User: The target is glutamate racemase from Campylobacterota: MKVGVFDSGLGGLTVLKSILKVLKNAEIFYIADTAYAPYGEKDSALILKRCEDITNYLLKEYKIDALIVACNTATSAAIKHLRDNFSSLIVIGTEPGIKPAILNTKSSNIGILATPSTLKSDKYQLLVNELSSIKKVNLFEQACPGLAMQIEKGEINTLTTYKMLEEWLIPMKEANVDTIVLGCTHYPLISQTIKKIMGEDITLIQTGDAIAKRLLSLSEEKGHKNIGDLKVTVLHTGLINLDMIENILENKNIEVRKCEI

The starting binder is a nanobody: QVQLQESGGGLVQPGGSLTLSCAASGYTFSDNSMGWFRQAPGKENEGVAAISSSGRTTTYADSVKGRFTISRDNAKDTVYLRMNSLKPEDTAIYYCASIGYYSGTETEADYWGQGTQVTVSS

Backbone model:
């Protein structure tokens, strides 16, 4: 099975890391569209065009069977368009981890770490209202301004990042939160710091795990056996931080190439 | 103060070889990814090759893959570009650069060298 994965930068590598845990027989082509990063600072028409061009590139050059849109901005801008225009291609977007958190919690107290804009969005609020009717839970929503930037800078194990998280997490710990939704593709990278504050028993729900499970299910539906060789190529359109790739993918021998799209 | 100094450029015939060196000082070289960039007359600056701080991960532009090899020696604070099978289109000023941790463009690097000329002509 040939799988394309893309993001504007390296945040989508957290999704790739989840896929690598469960998928044992695939060729995976990850695109970091770093020449056009960040997507959140571009208009939707430009982002839609980039998503289409990346999809065409992956289809032409690598004949992918499935596409993972590992970017919330790209999913919001383009997921319907990609599904409509590439109807034979399996297209999986970024899925919120709130439903798995509702099913997992034993305390009925769930933390949500997300960007301020995500928490304010109509899409997020509608999703929360719908899912809250399934089971009675208490949601402890925390906007995390600046956290994604700290992570992108590599400031993962610094005192500054620890203190930011501590301030946000102490109220959740006091409320007996047992499950936290990581509402940004960057946030899995600071999971160890969250566990130092909340305790090792805290369950962290990330978007990548849900995407990986769905991809594995679709692969099995198509008759692929999950035994064999796994090959990963990281492609980039602009400058890329190779040390971040090594750190996120744990120094695997990953092929990295520059490409033009 | 940070300094990156390239050396090893010069005139070479097509099919020939050169090795560029870039000596770094004034910062912790072993903590930084490094890259080689080039600018041909009338063209934009382009990334040629990059190497992780550990030296384990490399990336190359398609135009040089298989012909050029980037390497580093962290004990000497030096990055190298071995260029084989040189072509006239490789003629450019070559710059080494310390690559920023998070950059959104091909031209954003933390520090740049002054450049060394490579000329490939028959």
């Amino acid at each position: 099975m040939k799988v394309g994965v893309f993001d504007s930068g390296l945040g989508g590598l957290t999704v790739l890391k989840s896929i690598l845990k469960v998928l044992k027989n695939a060729e995976i082509f990850y695109i970091a569209d770093t020449a056009y990063a960040p997507y959140g600072e571009k208009d939707s028409a430009l982002i839609l065009k980039r998503c289409e061009d990346i999809t065409n590139y992956l289809l032409k050059e690598y004949k992918i069977d499935a596409l993972i849109v590992a970017c919330n901005t790209a999913t919001s801008a383009a997921i319907k368009h990609l599904r409509d225009n590439f109807s034979s291609l399996i297209v999986i977007g970024t899925e919120p981890g709130i439903k798995p958190a509702i099913l997992n919690t034993k305390s009925s107290n769930i933390g949500i770490l997300a960007t301020p804009s995500t928490l304010k969005s109509d899409k997020y609020q509608l999703l929360v209202n719908e899912l809250s009717s399934i089971k009675k839970v208490n949601l402890f929503e925390q906007a995390c301004p600046g956290l994604a930037m700290q992570i992108e800078k590599g400031e993962i194990n610094t005192l500054t990042t620890y203190k930011m998280l501590e301030e946000w997490l102490i109220p959740m710990k006091e409320a007996n939160v047992d499950t936290i939704v990581l509402g940004c593709t960057h946030y899995p990278l600071i999971s160890q710091t969250i566990k130092k504050i909340m305790g090792e028993d805290i369950t962290l729900i990330q978007t990548g795990d849900a995407i990986a499970k769905r991809l594995l299910s679709l692969s099995e539906e198509k008759g692929h056996k999950n035994i064999g060789d796994l090959k990963v190529t990281v492609l980039h359109t602009g400058l890329i931080n190779l040390d971040m790739i090594e750190n996120i993918l744990e120094n695997k021998n990953i092929e990295v190439r520059k490409c033009e799209i | 103060q940070v300094q990156l100094q390239e050396s090893g450029g010069g005139l070479v015939q097509p099919g020939g070889s050169l090795t560029l060196s870039c000596a770094a000082s004034g910062y912790t070289f072993s903590d930084n990814s490094m890259g080689w960039f080039r600018q041909a007359p009338g063209k934009e600056n382009e990334g040629v090759a990059a190497i992780s701080s550990s030296g384990r991960t490399t990336t190359y532009a398609d135009s040089v893959k298989g012909r050029f090899t980037i390497s580093r020696d962290n004990a000497k604070d030096t990055v190298y570009l071995r260029m084989n099978s040189l072509k006239p289109e490789d003629t450019a000023i070559y710059y080494c650069a310390s690559i920023g941790y998070y950059s959104g463009t091909e031209t954003e690097a933390d520090y740049w060298g002054q450049g060394t000329q490579v000329t490939v002509s028959s």

How does it sit?

Expert: Structures and binding outcomes here are all computed, not measured. With each chain numbered sequentially, CDR2 lies against the target's helix at L242, D243 and E246 and the strand around V256. CDR3 reaches the target's G238, L239, N241 and K258, plus E152 and K153. This design is our initial baseline.

User: True or false: S33K+S53I+G104W boosts affinity.

Expert: False; predicted affinity falls sharply. Both serines hydrogen-bond to target D243 in the baseline, while G104 only grazes the target. The mutant has no reliable pose, and no single change can be blamed.

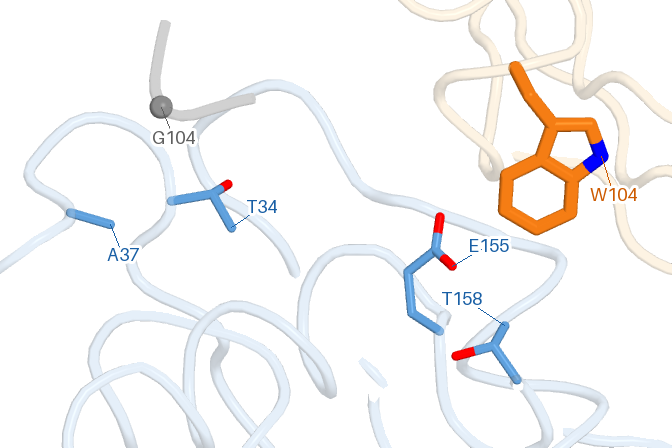
G104W overlaid on the baseline pose near target T34, A37, E155 and T158, with the old side chain gray, the new orange and target residues blue. In every panel, a dashed line is a polar contact in that particular model; the discussion ignores those that don't recur across predictions.

User: Does T59N damage the interface?

Expert: Yes, binding likely suffers badly. T59 hydrogen-bonds to target H236 and the K258 backbone, and rests against L242 and V256. With asparagine, the placement becomes uncertain; perhaps it fits this partly hydrophobic spot poorly.

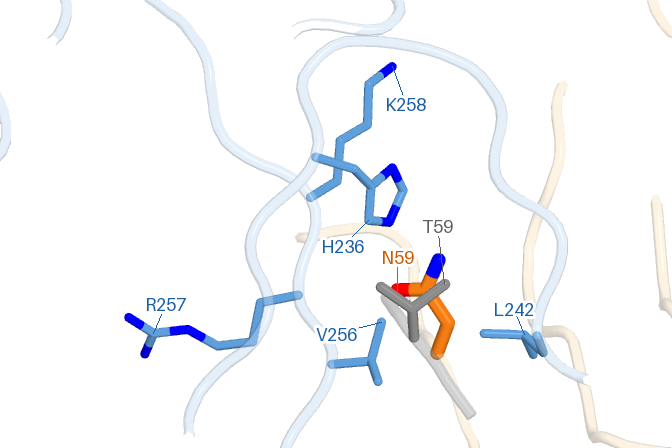
T59N beside target H236, L242, V256 and K258.

User: Does S52R lose or gain affinity?

Expert: It is predicted to lose a great deal. S52 touches target L242 and hydrogen-bonds to E246. Arginine might seem suited to these acidic surroundings, but no dependable pose emerges, suggesting too little room.

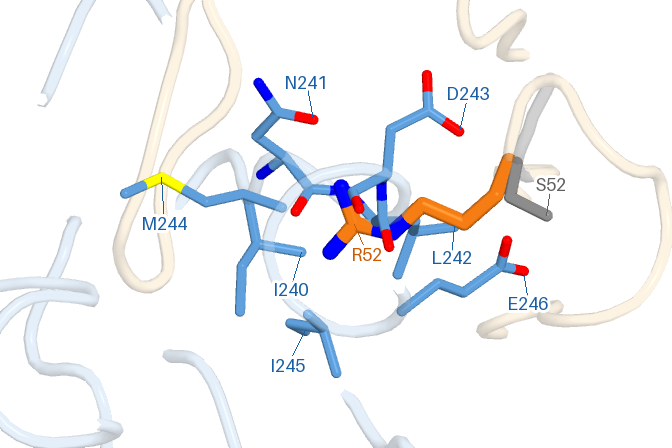
S52R overlaid on the baseline pose near target L242, D243 and E246.

User: Does S53D retain less affinity than the baseline?

Expert: Yes, far less is expected. S53 holds target D243 through both backbone and side chain. The mutant's pose is unresolved, plausibly because aspartate is larger and brings negative charge toward D243 and E246.

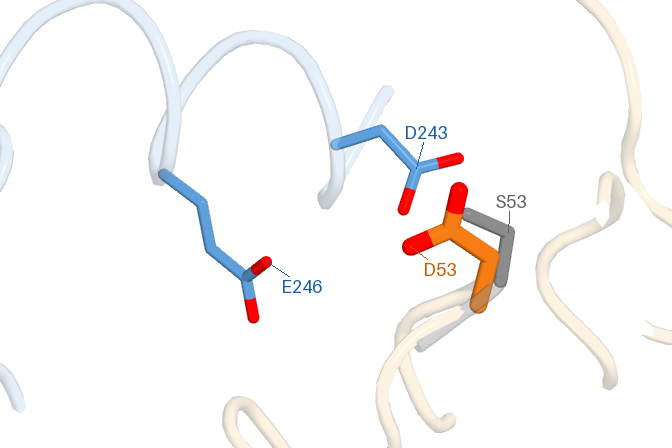
S53D beside target D243 and E246.

User: True or false: S53Y+S103V raises affinity.

Expert: False; modelled affinity drops steeply. The baseline has S53 bonded to target D243 and S103 against L239, but the mutant cannot be placed reliably. Losing the small serine at 53 may contribute, though the changes aren't separated.

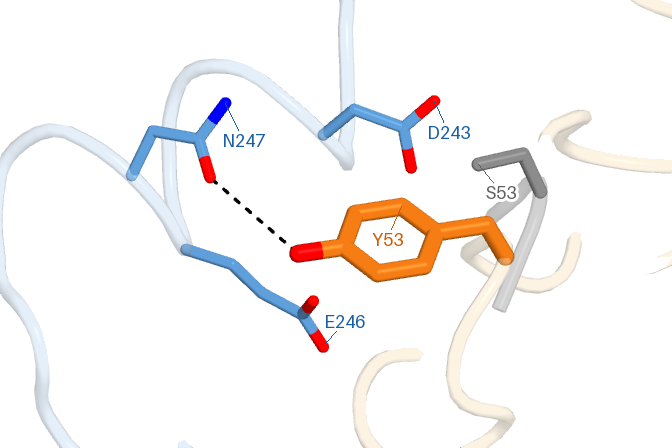
S53Y beside target D243, E246 and N247.

User: Does S52K+T59N harm the interface?

Expert: Yes, binding likely suffers severely. It replaces the side chains bonding to target E246 and H236, and yields no trustworthy pose. T59N already does that alone, so lysine's own effect is unclear.

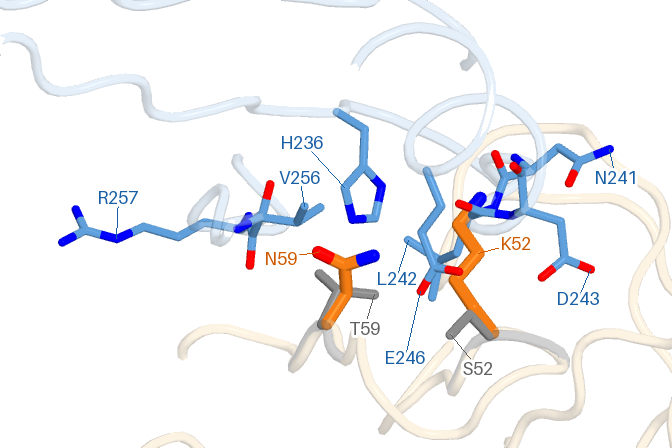
S52K+T59N overlaid on the baseline pose near target H236, L242, D243 and E246.

User: Is S33G+T59D a loss or a gain?

Expert: Neither; predicted affinity is about level, and the baseline stays. G33 gives up the hydrogen bond to target D243. D59 keeps H236 and V256 but loses L242 and the K258 backbone, while binder S103 picks up target G238. Aspartate may fare better than the similarly shaped asparagine because target R257 and K258 are positive, though S33G clouds the comparison.

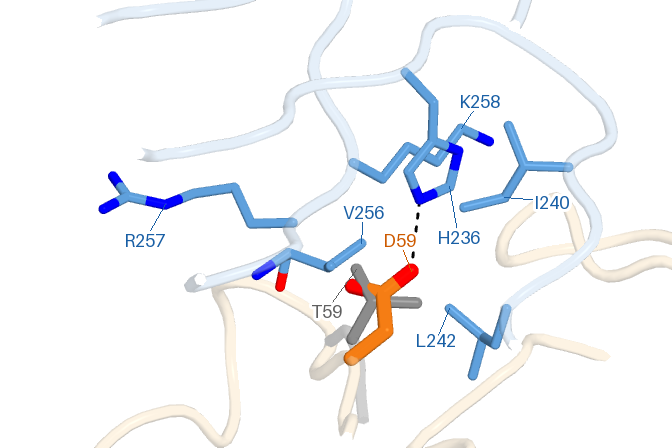
T59D beside target H236, V256, R257 and K258.

User: Does S54N+Y102M retain less affinity?

Expert: Yes, less is predicted. N54 preserves the hydrogen bond to target E246, but M102 finds no lasting contact where tyrosine leaned on E152. Binder R56 also loses its salt bridge to target E246. Either change could be responsible.

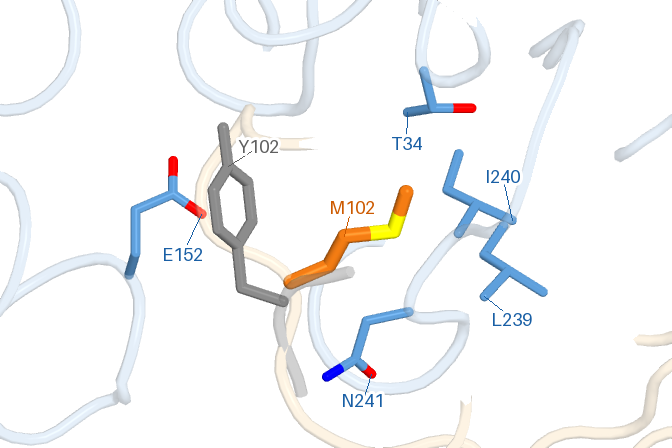
Y102M near target E152, L239, I240 and N241.

User: True or false: T57Y+S103M boosts affinity.

Expert: False; computed affinity goes down. Y57 reaches the target's N251 backbone but surrenders threonine's contact with L242 and hydrogen bonds to E246. M103 leaves target L239 for M149 and K153, and binder S52 loses its bond to target E246. The new contacts apparently don't make up for the old.

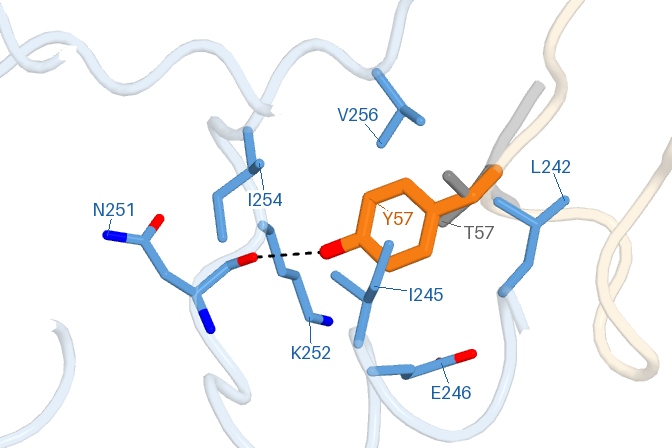
T57Y beside target L242, E246, N251 and V256.

User: Does T105D damage the interface?

Expert: No, it likely benefits binding, and becomes the baseline. T105 merely brushes target L239, whereas D105 forms a salt bridge with K258. That attraction seems to outweigh repulsion from the target's nearby E260.

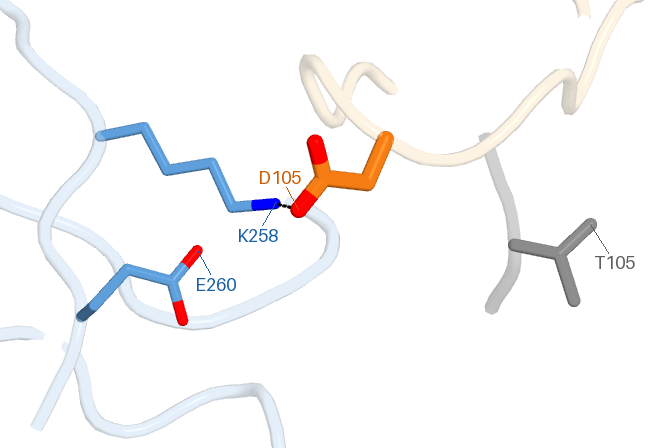
T105D near target K258 and E260, with the old binder overlaid on the new pose.

User: Does A50Y lose or gain against this baseline?

Expert: It loses predicted affinity, so it isn't kept. Alanine scarcely reaches target L242; tyrosine presses on L239 and the binder shifts. Binder T59 and E106 regain bonds around target K258, but Y101 loses L239 and the backbones of E152 and K153. The ring may be wedging CDR3 out of place.

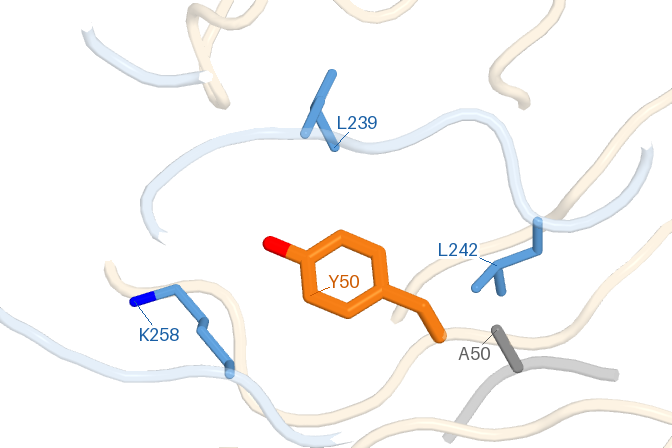
A50Y beside target L239, L242 and K258.

User: Does R56K+G100V retain less affinity?

Expert: No, it is predicted to hold much more, and both changes enter the baseline. The contacts don't explain this. K56 loses arginine's salt bridge to target E246 and contact with K252, V100 only skims I240 and N241 as glycine did, and binder Y101 loses a hydrogen bond to target E152. Neither change can be credited alone.

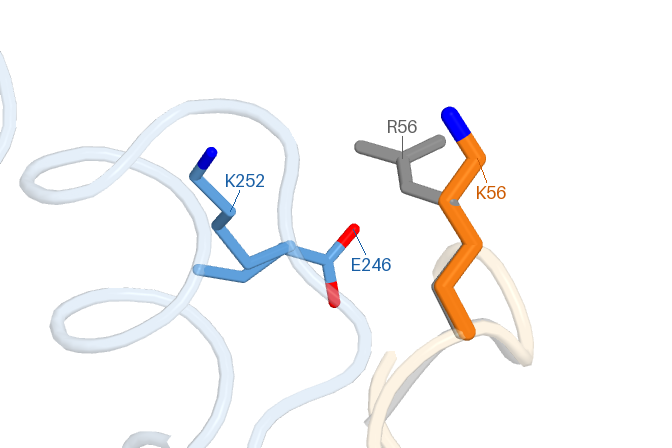
R56K near target E246 and K252.

User: True or false: S54K+Y101L+E106G boosts affinity.

Expert: True, predicted affinity goes up, and all three are carried forward. K54 trades serine's side-chain bond to target E246 for a backbone bond, joined by the backbones of binder G55 and K56, though T57 loses its own bond. L101 keeps target L239, I240 and N241 while releasing K153. Position 106 hardly contacts the target either way. Backbone NH groups cradling the carboxylate may help, but the changes aren't isolated.

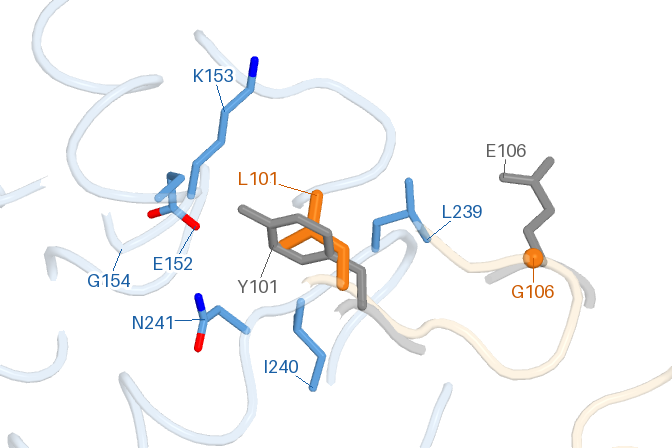
Y101L+E106G near target K153, L239, I240 and N241.

User: Does S52H+T58S damage the interface?

Expert: Yes, binding likely suffers greatly, with no credible pose. S52 nestles among target L242, D243 and E246, and T58 pairs backbone to backbone with I254 and V256. Serine could keep that pairing, so crowding at 52 is the likelier, unproven, cause.

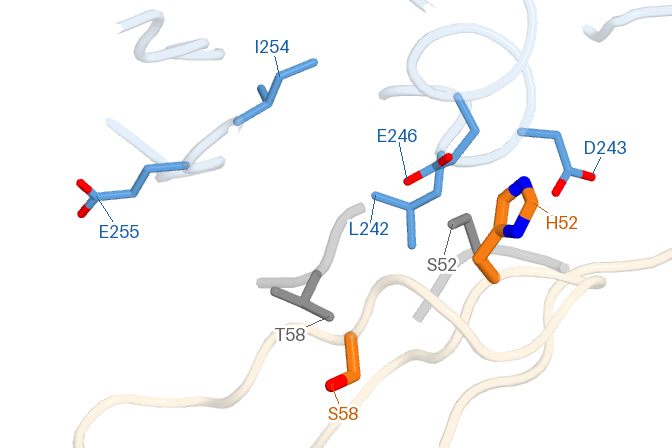
S52H+T58S near target L242, D243, E246 and I254.

User: Does L101I lose or gain affinity?

Expert: Neither, by prediction, so leucine stays. Isoleucine keeps target L239 and N241, and binder Y102 takes over I240. Binder T59 regains target L242, while S103's contacts and D105's salt bridge disappear. These shifts seem to balance.

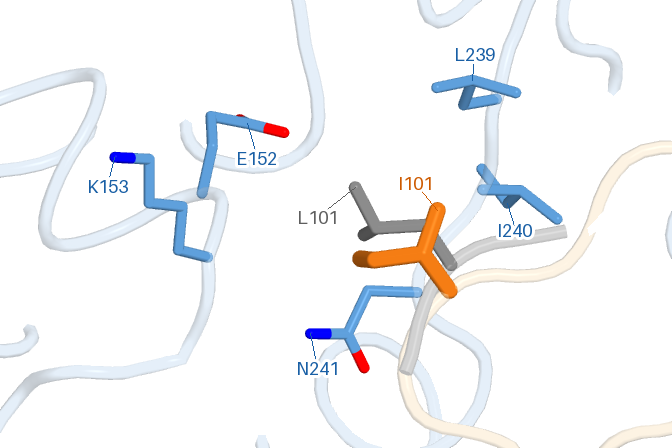
L101I beside target L239, I240 and N241.

User: Which design is best overall?

Expert: S54K+R56K+G100V+Y101L+T105D+E106G, with a confidently modelled interface and far better predicted binding than the start: QVQLQESGGGLVQPGGSLTLSCAASGYTFSDNSMGWFRQAPGKENEGVAAISSKGKTTTYADSVKGRFTISRDNAKDTVYLRMNSLKPEDTAIYYCASIVLYSGDGTEADYWGQGTQVTVSS

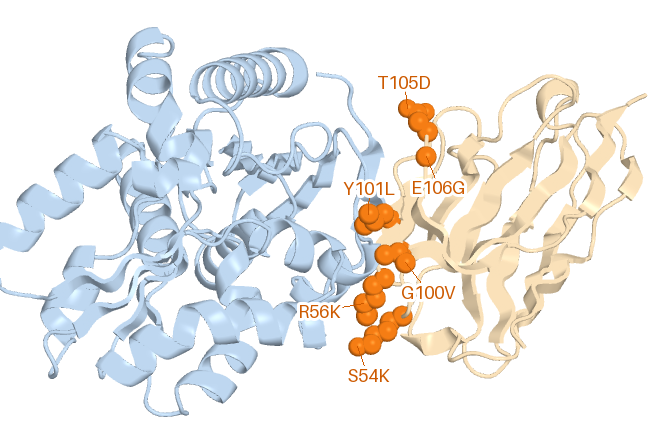
The final complex, with the target pale blue, the binder pale orange and changed side chains as orange spheres.

User: What does this target want from a binder?

Expert: The predictions favor small serines at binder 52 and 53 and backbone donors at 54 to 56, gripping target D243 and E246. They favor threonine at 57 against target L242, and backbone pairing from 58 to target I254 and V256. Position 59 suits threonine, or aspartate alongside S33G.

In CDR3, they favor leucine or isoleucine at 101 on the target's L239 to N241 loop, and aspartate at 105 facing target K258. The best design also keeps Y102 and S103, and carries K56 with V100, an unexplained predicted gain.

They argue against asparagine at 59, tyrosine at 50, and larger or charged side chains at 52 and 53, even where the charge looks complementary.